An arginine on a loop of SdhE, an FAD assembly factor from Pseudomonadota, stands out in a binding site made mostly of helices. Elsewhere the site offers a glutamate and a set of aromatic and aliphatic side chains. The binder is a nanobody, and each round tries one or more mutations on the current lead, the best design so far. None of these nanobodies has been made or assayed, so every structure and binding effect is a prediction.

Target sequence: MYSEEDIRRLTWQSRRGMWELDLLFVPFMENHFRDQSVEDQDRFVKLLDCEDQELFLWFMQREKPADPDMERAVTVVLDCVRASKV

Starting nanobody: EVQLVESGGGVVQPGGSLRLSCAASGFTLRRYVLYWYRQAAGIERELIASILQSGTTFYVDSVKGRFTISRDNSENTMYLQMNSLRAEDTGLYYCTADVLEKLGRPVPLEDYWGQGTLVTVSS

Co-folded model of the target and the binder:
């Protein structure tokens, strides 16, 4: 289970300093992370350890993650953020 | 009506340089993420360089330090400066683009692949 201290640390880590990724990760941390299962929270935490180039290409759908957990994590973030932009 | 056209390929000796161009029509490059891909015979297209709307650039390891991607919004053209060329750089070079809005909602910007521009590095 993630504490409020953990969420502050993860929120800081999720700010990549790139517009392209921050548009996904900032609203995900603010509005959706707490509502995810522990398993999906763990997947997202692992996703944040990946390189910015990998992350960008996965989210732009130019490459597909080889790791199914990363593929799931990318899908969860996209589904959450896209549903909120109605 | 949206079109990206590659040019600037040619035959060059190892160690040489070329600059490729990717001219856009029907849209402004400023608002897009831009990519260069290459394809050698018998191999799938590989991404080699990207330039983000923010100006951040990414390169694959095999070209890092030798190739430079850039964008000139006033000419609506992206460039790939290729230095220290090697035989393994031989192939067809293609450009393509994504809108940033693709991250936030499904925007069908179809993957358009033009004819490419051929780079041949031979002794």
């Amino acid at each position: 289970m993630y504490s409020e201290e953990d969420i502050r640390r993860l929120t800081w880590q999720s700010r990549r300093g790139m517009w392209e990724l921050d548009l996904l990760f900032v609203p995900f941390m603010e509005n959706h992370f707490r509502d995810q299962s522990v398993e999906d929270q763990d997947r997202f935490v692992k996703l944040l350890d990946c390189e910015d180039q990998e992350l960008f290409l996965w989210f732009m759908q130019r490459e597909k993650p080889a790791d199914p957990d990363m593929e799931r994590a990318v899908t969860v973030v996209l589904d959450c953020v896209r549903a909120s932009k109605v | 009506e949206v079109q990206l056209v590659e040019s600037g390929g040619g035959v060059v000796q190892p160690g040489g340089s070329l600059r490729l161009s990717c001219a856009a029509s029907g849209f402004t490059l400023r608002r897009y993420v831009l990519y260069w891909y290459r394809q050698a015979a018998g191999i799938e297209r590989e991404l080699i360089a990207s330039i983000l709307q923010s100006g951040t650039t990414f390169y694959v390891d095999s070209v890092k330090g030798r190739f430079t991607i850039s964008r000139d919004n006033s000419e609506n053209t992206m460039y790939l400066q290729m230095n220290s060329l090697r035989a393994e750089d031989t192939g067809l070079y293609y450009c393509t683009a994504d809108v940033l809005e693709k991250l936030g909602r499904p925007v069908p910007l179809e993957d358009y692949w033009g004819q490419g521009t051929l780079v041949t590095v031979s002794s």

Residues are numbered sequentially along each chain, not by an antibody scheme. In the starting model, the arginine, target R62, forms salt bridges with binder D98 and D111 and lies against binder Y35. Target E20 takes hydrogen bonds from CDR2, while target F56 meets binder V33, L52 and F58.

## Round 1: F58Y

The F58Y variant is predicted to bind less strongly than the starting design, which remains the lead. In CDR2, F58 rests against target M18, D52, Q53 and F56. Tyrosine adds only a hydroxyl, which may be hard to accommodate there, but the variant cannot be placed reliably on the target, so its contacts are unknown.

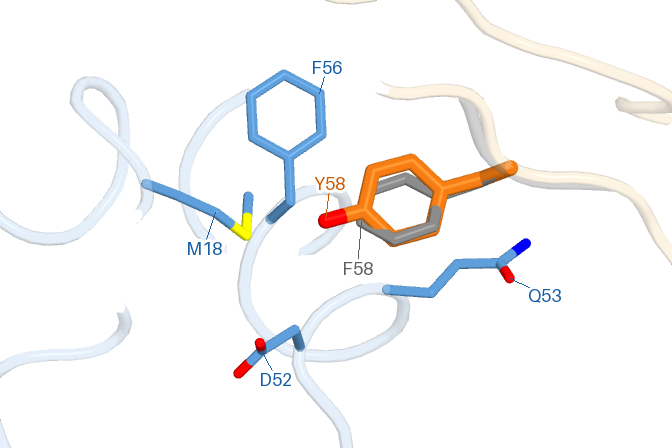
F58Y laid onto the earlier design's pose, with the old side chain in gray, the new one in orange, and target M18, D52, Q53 and F56 in blue. Dashes in these pictures mark polar contacts in a single prediction; the text follows the consensus of the predictions, so the two can differ.

## Round 2: V33K

The computed outcome of V33K is a loss of binding. V33, in CDR1, sits against the ring of target F56. Lysine would bring a charge to this nonpolar contact, a plausible cost, although the model gives no dependable pose to confirm it. Valine stays.

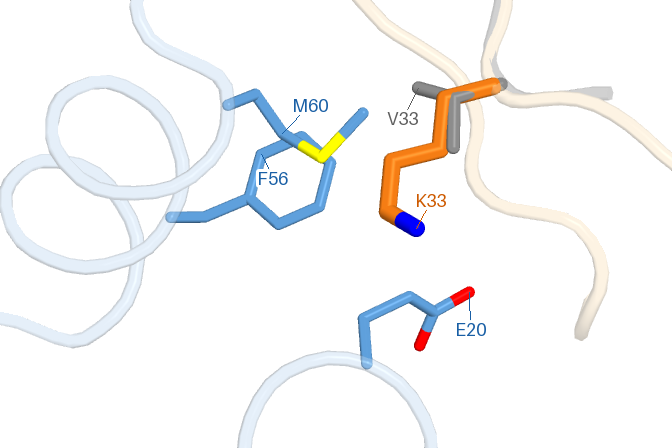
V33K superposed on the earlier design's pose, beside target E20, F56 and M60.

## Round 3: Y35L

Versus the current lead, Y35L is expected to bind worse. The CDR1 tyrosine lies against target R62, and an aromatic ring is a good partner for arginine's flat, charged end. Leucine probably cannot replace that interaction, though how this variant sits on the target is uncertain. Tyrosine is kept.

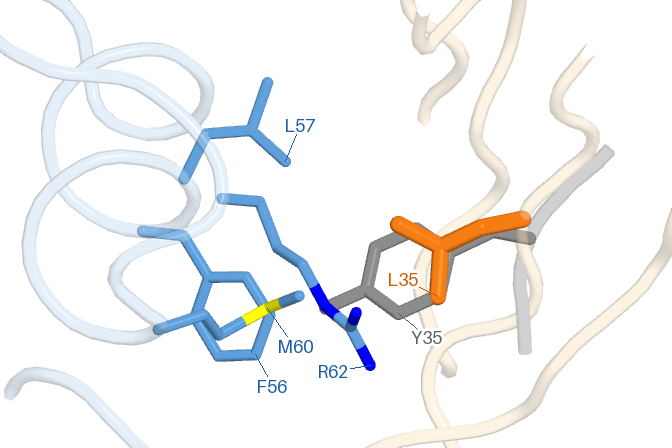
Y35L with target F56, L57, M60 and R62.

## Round 4: V33L

In the model, V33L seems to bind about as strongly as the current lead. Leucine keeps valine's contact with target F56 and also reaches target E20 and M60. Meanwhile, binder D98 loses its packing against target M60, binder K102 its backbone hydrogen bond to target R82, and binder L103 its contact with target E20. The gains and losses may simply cancel, and the lead keeps V33.

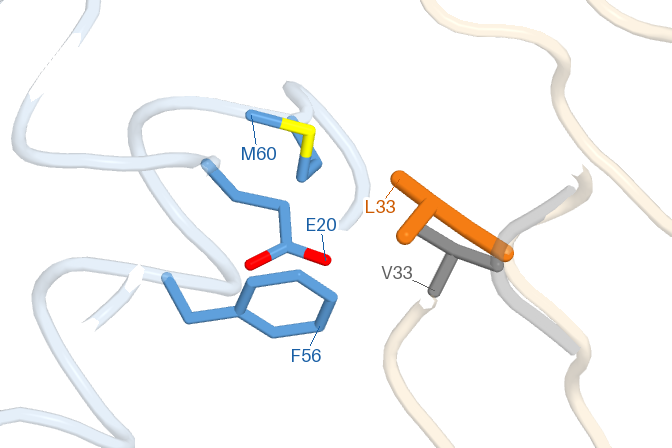
V33L among target E20, F56 and M60.

## Round 5: G104I

The predicted outcome of G104I is a gain in binding. With no side chain, this CDR3 glycine only grazes target R82 and K85, whereas isoleucine settles against target L23. Covering that hydrophobic residue on a helix is the likely benefit. G104I is carried forward.

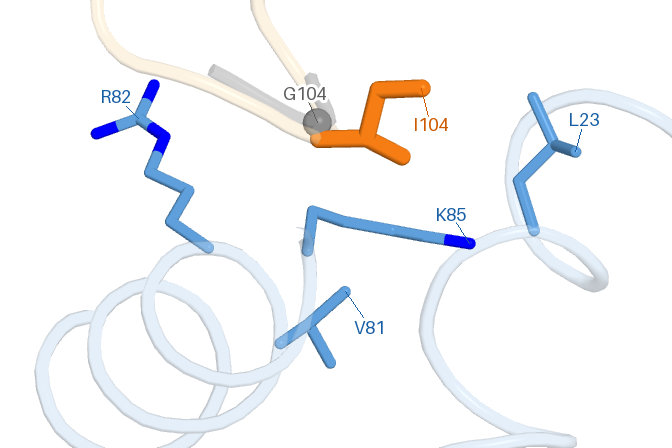
G104I with target L23, V81, R82 and K85.

## Round 6: Q53P/L100I/R105S

Against the current lead, Q53P/L100I/R105S is modelled to bind better. In CDR3, L100 contacts target E20 and F56, and I100 holds both while adding target W19. Binder Q53, in CDR2, only brushes target E20, and its proline replacement has no consistent contact in this model. CDR3 position 105 stays at the fringe of target R82 as either arginine or serine.

Elsewhere, binder T96 gains packing and a hydrogen bond with target R62. At target R82, binder L103 gains a backbone hydrogen bond and binder P106 loses its packing. Better hydrophobic fit, a stiffer CDR2 and less positive charge near target R82 could each contribute, but this round cannot separate them. All three mutations enter the lead.

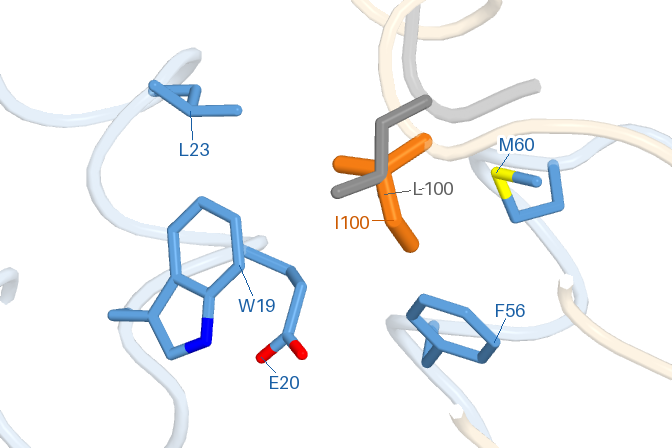
L100I with target W19, E20, L23, F56 and M60.

## Round 7: T56R

The T56R variant is predicted to bind more strongly than the current lead. The CDR2 threonine has no stable contact with the target. Arginine is long enough to lie along target M18 and form a salt bridge with target D52, so both its aliphatic stem and its charged tip appear useful. The lead takes R56.

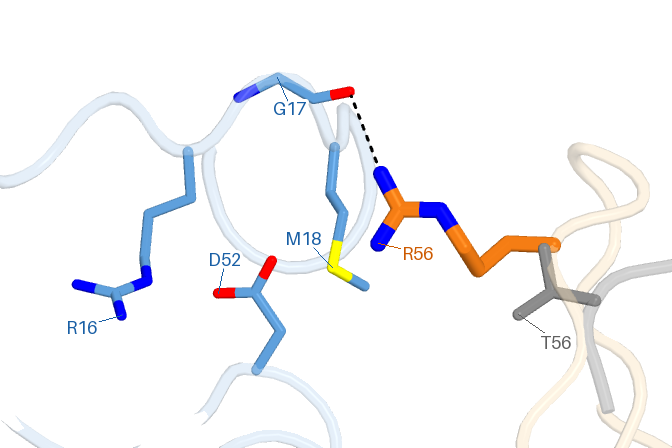
T56R with target R16, G17, M18 and D52.

## Round 8: T96W

For T96W, the computed result is a loss of binding. T96, in CDR3, both touches target R62 and hydrogen bonds to it. Tryptophan retains only the packing, and the hydrogen bond from binder framework residue Y37 to the same arginine also disappears. Bulk seems a poor exchange for these polar contacts, and T96 stays.

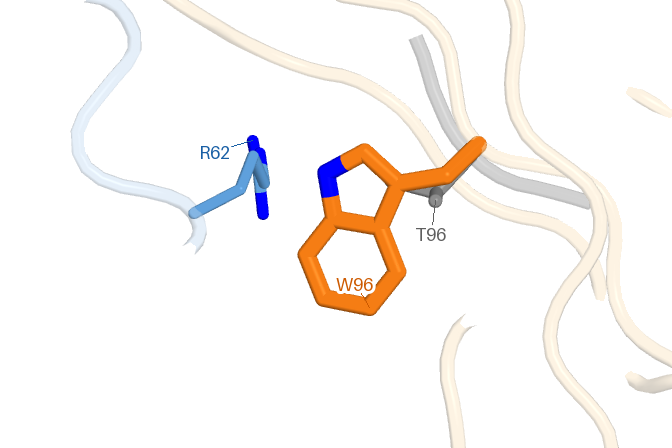
T96W beside target R62.

## Round 9: V99P

Compared with the current lead, V99P is expected to bind better. Valine and proline alike make only glancing contact with target M60, so the contacts do not explain the gain. Proline restricts the backbone and may hold CDR3 near its bound shape. V99P joins the lead.

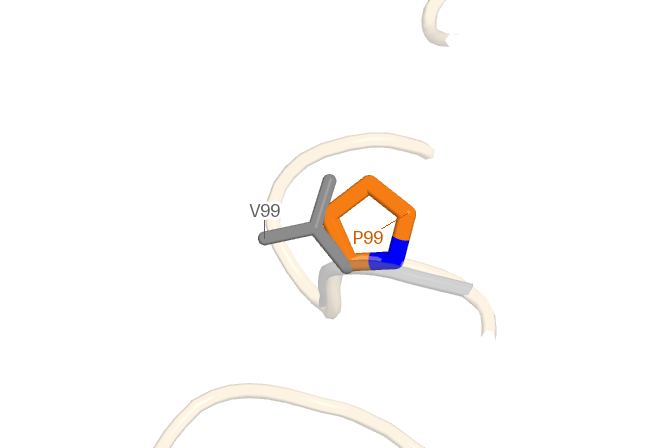
V99P, with no target residue near enough to be drawn.

## Round 10: D98T

The model suggests that D98T binds less strongly than the current lead. Threonine preserves this CDR3 position's packing against target M60, but replaces the salt bridge to target R62 with a hydrogen bond. Binder T96 also loses its hold on that arginine, and binder K102 its hydrogen bond to the backbone of target M60.

A new hydrogen bond from binder Y35 to target R62 and a contact between binder L103 and target E20 apparently do not compensate. The negative charge probably matters, and D98 is retained.

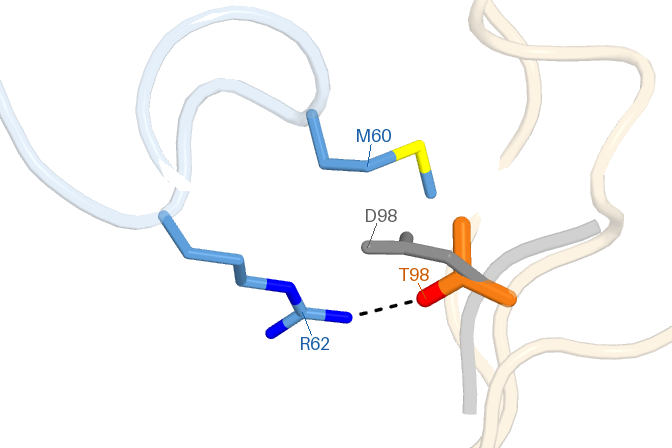
D98T with target M60 and R62.

## Round 11: S54R/S105I/D111R

The predicted outcome of S54R/S105I/D111R is a large loss of binding. In CDR2, S54 hydrogen bonds to target E20 through both backbone and side chain, while R54 finds no lasting contact despite its complementary charge. In CDR3, D111R turns a salt bridge with target R62 into a close meeting of positive charges. Binder position 105 still only skims target R82.

Binder P53, which in the current lead rests on target W19 and E20, loses those contacts, and binder T96 loses its packing with target R62, although binder L103 gains target E20. S54R and D111R are both plausible causes, but neither is tested alone. The lead is unchanged.

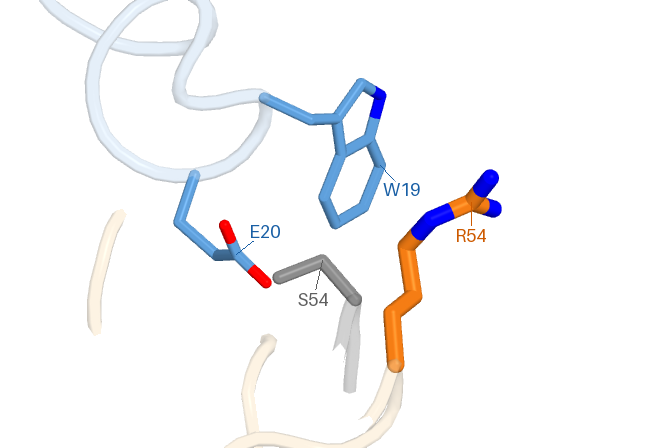
S54R with target W19 and E20.

## Round 12: L103I

Versus the current lead, L103I is computed to bind worse. This CDR3 leucine nestles against target L24, F59 and M60, and its backbone hydrogen bonds to target R82. Isoleucine keeps all of these and adds target L23, but neighbouring binder I104 loses target V81. Branching nearer the backbone may disturb how the two residues fit together. Leucine stays.

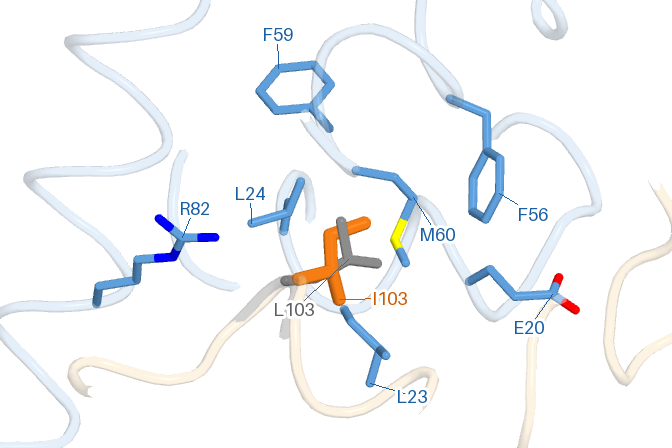
L103I among target E20, L23, L24, F56, F59, M60 and R82.

## Round 13: P53H

The P53H variant is predicted to bind far less strongly than the current lead. The CDR2 proline sits against target W19 and E20, which histidine hardly reaches. Binder I104 also loses target L23, while binder L103 picks up target E20. Proline's compact ring may supply both a close fit and a suitable loop shape, and it is kept.

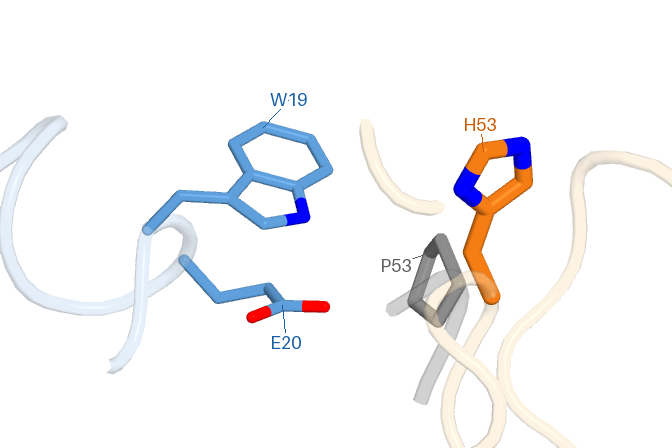
P53H beside target W19 and E20.

## Round 14: L52D/F58N/Y59F

The modelled result of L52D/F58N/Y59F, all in CDR2, is a large loss of binding. Binder L52 lies against target E20 and F56, and aspartate keeps the ring contact but puts a negative charge beside the glutamate. F58N gives up target M18, D52 and F56, retaining only target Q53. With Y59F, the backbone hydrogen bond to target Q53 is gone.

Target E20 also loses its packing with binder P53 and its bond to the backbone of binder S54, though it gains binder L103. Binder R56 adds a hydrogen bond to the backbone of target G17. Repulsion and lost packing probably outweigh these additions, but the blame cannot be divided among the mutations. None is carried forward.

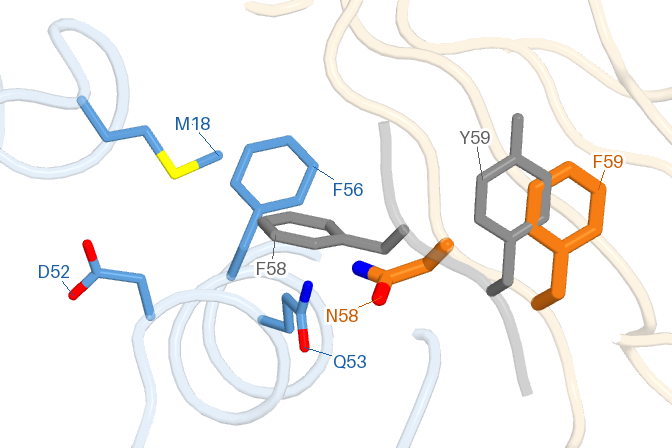
F58N and Y59F with target M18, D52, Q53 and F56.

## Round 15: F58I

Relative to the current lead, F58I is expected to bind about equally well. Isoleucine keeps target Q53 and trades target M18, D52 and F56 for L57. The backbone hydrogen bonds from binder Y59 to target Q53 and from binder L103 to target R82 are lost, so the contacts alone hardly explain the tie. Taken with F58Y, it suggests that nonpolar character matters more here than an aromatic ring. The lead keeps F58.

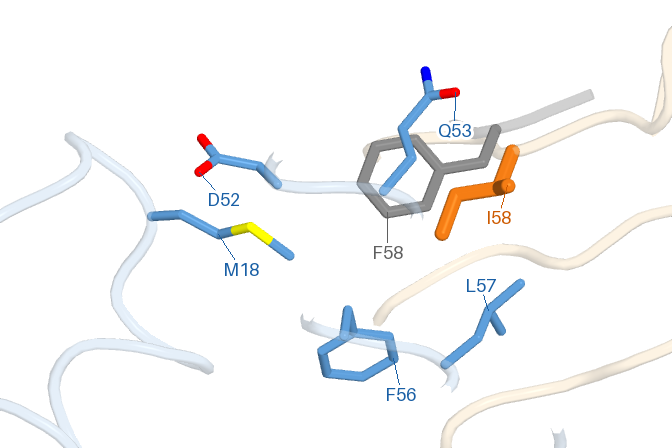
F58I with target M18, D52, Q53, F56 and L57.

## Round 16: L103M

In the model, L103M seems to bind less strongly than the current lead. Methionine preserves leucine's contacts with target L24, F59, M60 and R82 and extends to target E20 and F56, so no missing contact accounts for the drop. Its flexible chain may cost more to fix in place. Since isoleucine also falls short, this CDR3 position appears to favor leucine's particular shape, and L103 stays.

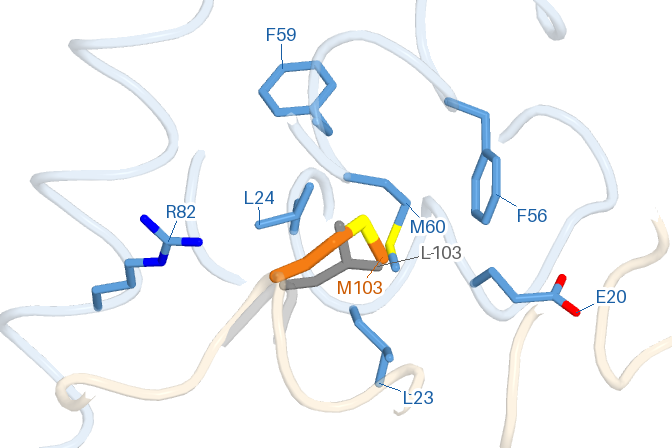
L103M among target E20, L23, L24, F56, F59, M60 and R82.

## The resulting design

The best design carries Q53P/T56R/V99P/L100I/G104I/R105S. It is predicted to bind far better than the starting nanobody, and its interface is modelled with confidence.

Final nanobody: EVQLVESGGGVVQPGGSLRLSCAASGFTLRRYVLYWYRQAAGIERELIASILPSGRTFYVDSVKGRFTISRDNSENTMYLQMNSLRAEDTGLYYCTADPIEKLISPVPLEDYWGQGTLVTVSS

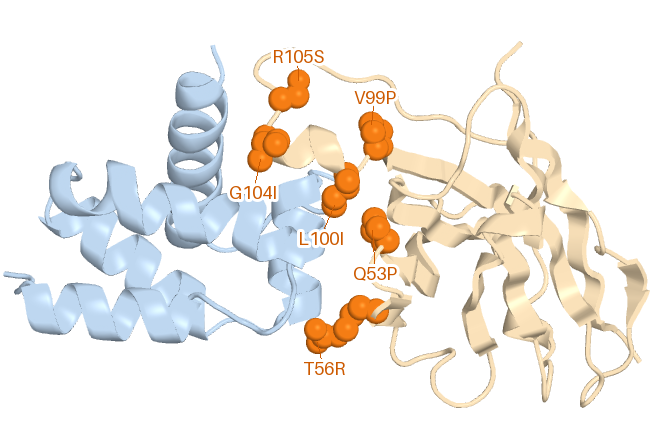
The whole final complex, with the target in pale blue, the binder in pale orange, and the side chains that differ from the start as orange spheres.

## What SdhE wants from a binder

Around target R62, the predictions favor acidic side chains at binder positions 98 and 111, an aromatic ring at 35, and a small hydrogen-bonding residue at 96. Around target W19 and E20, they favor proline at binder position 53, accompanied by nonpolar L52 and I100 and a small, polar S54. The evidence for positions 52, 54, 100 and 111 comes only from contacts and combined mutations.

On the target's helices, the predictions favor well-fitted hydrophobic side chains: binder L103 against target L24, F59 and M60, binder I104 against target L23 and V81, valine or leucine at binder position 33, and phenylalanine or isoleucine at 58. They also reward an arginine at binder position 56 that reaches target D52, and a proline at 99 that may steady CDR3.

The models argue against placing like charges beside target R62 or E20, adding charge or polarity at binder positions 33 and 58, and giving up hydrogen bonds for bulk at 96. As the variants at binder position 103 show, touching more of the target does not by itself improve predicted binding.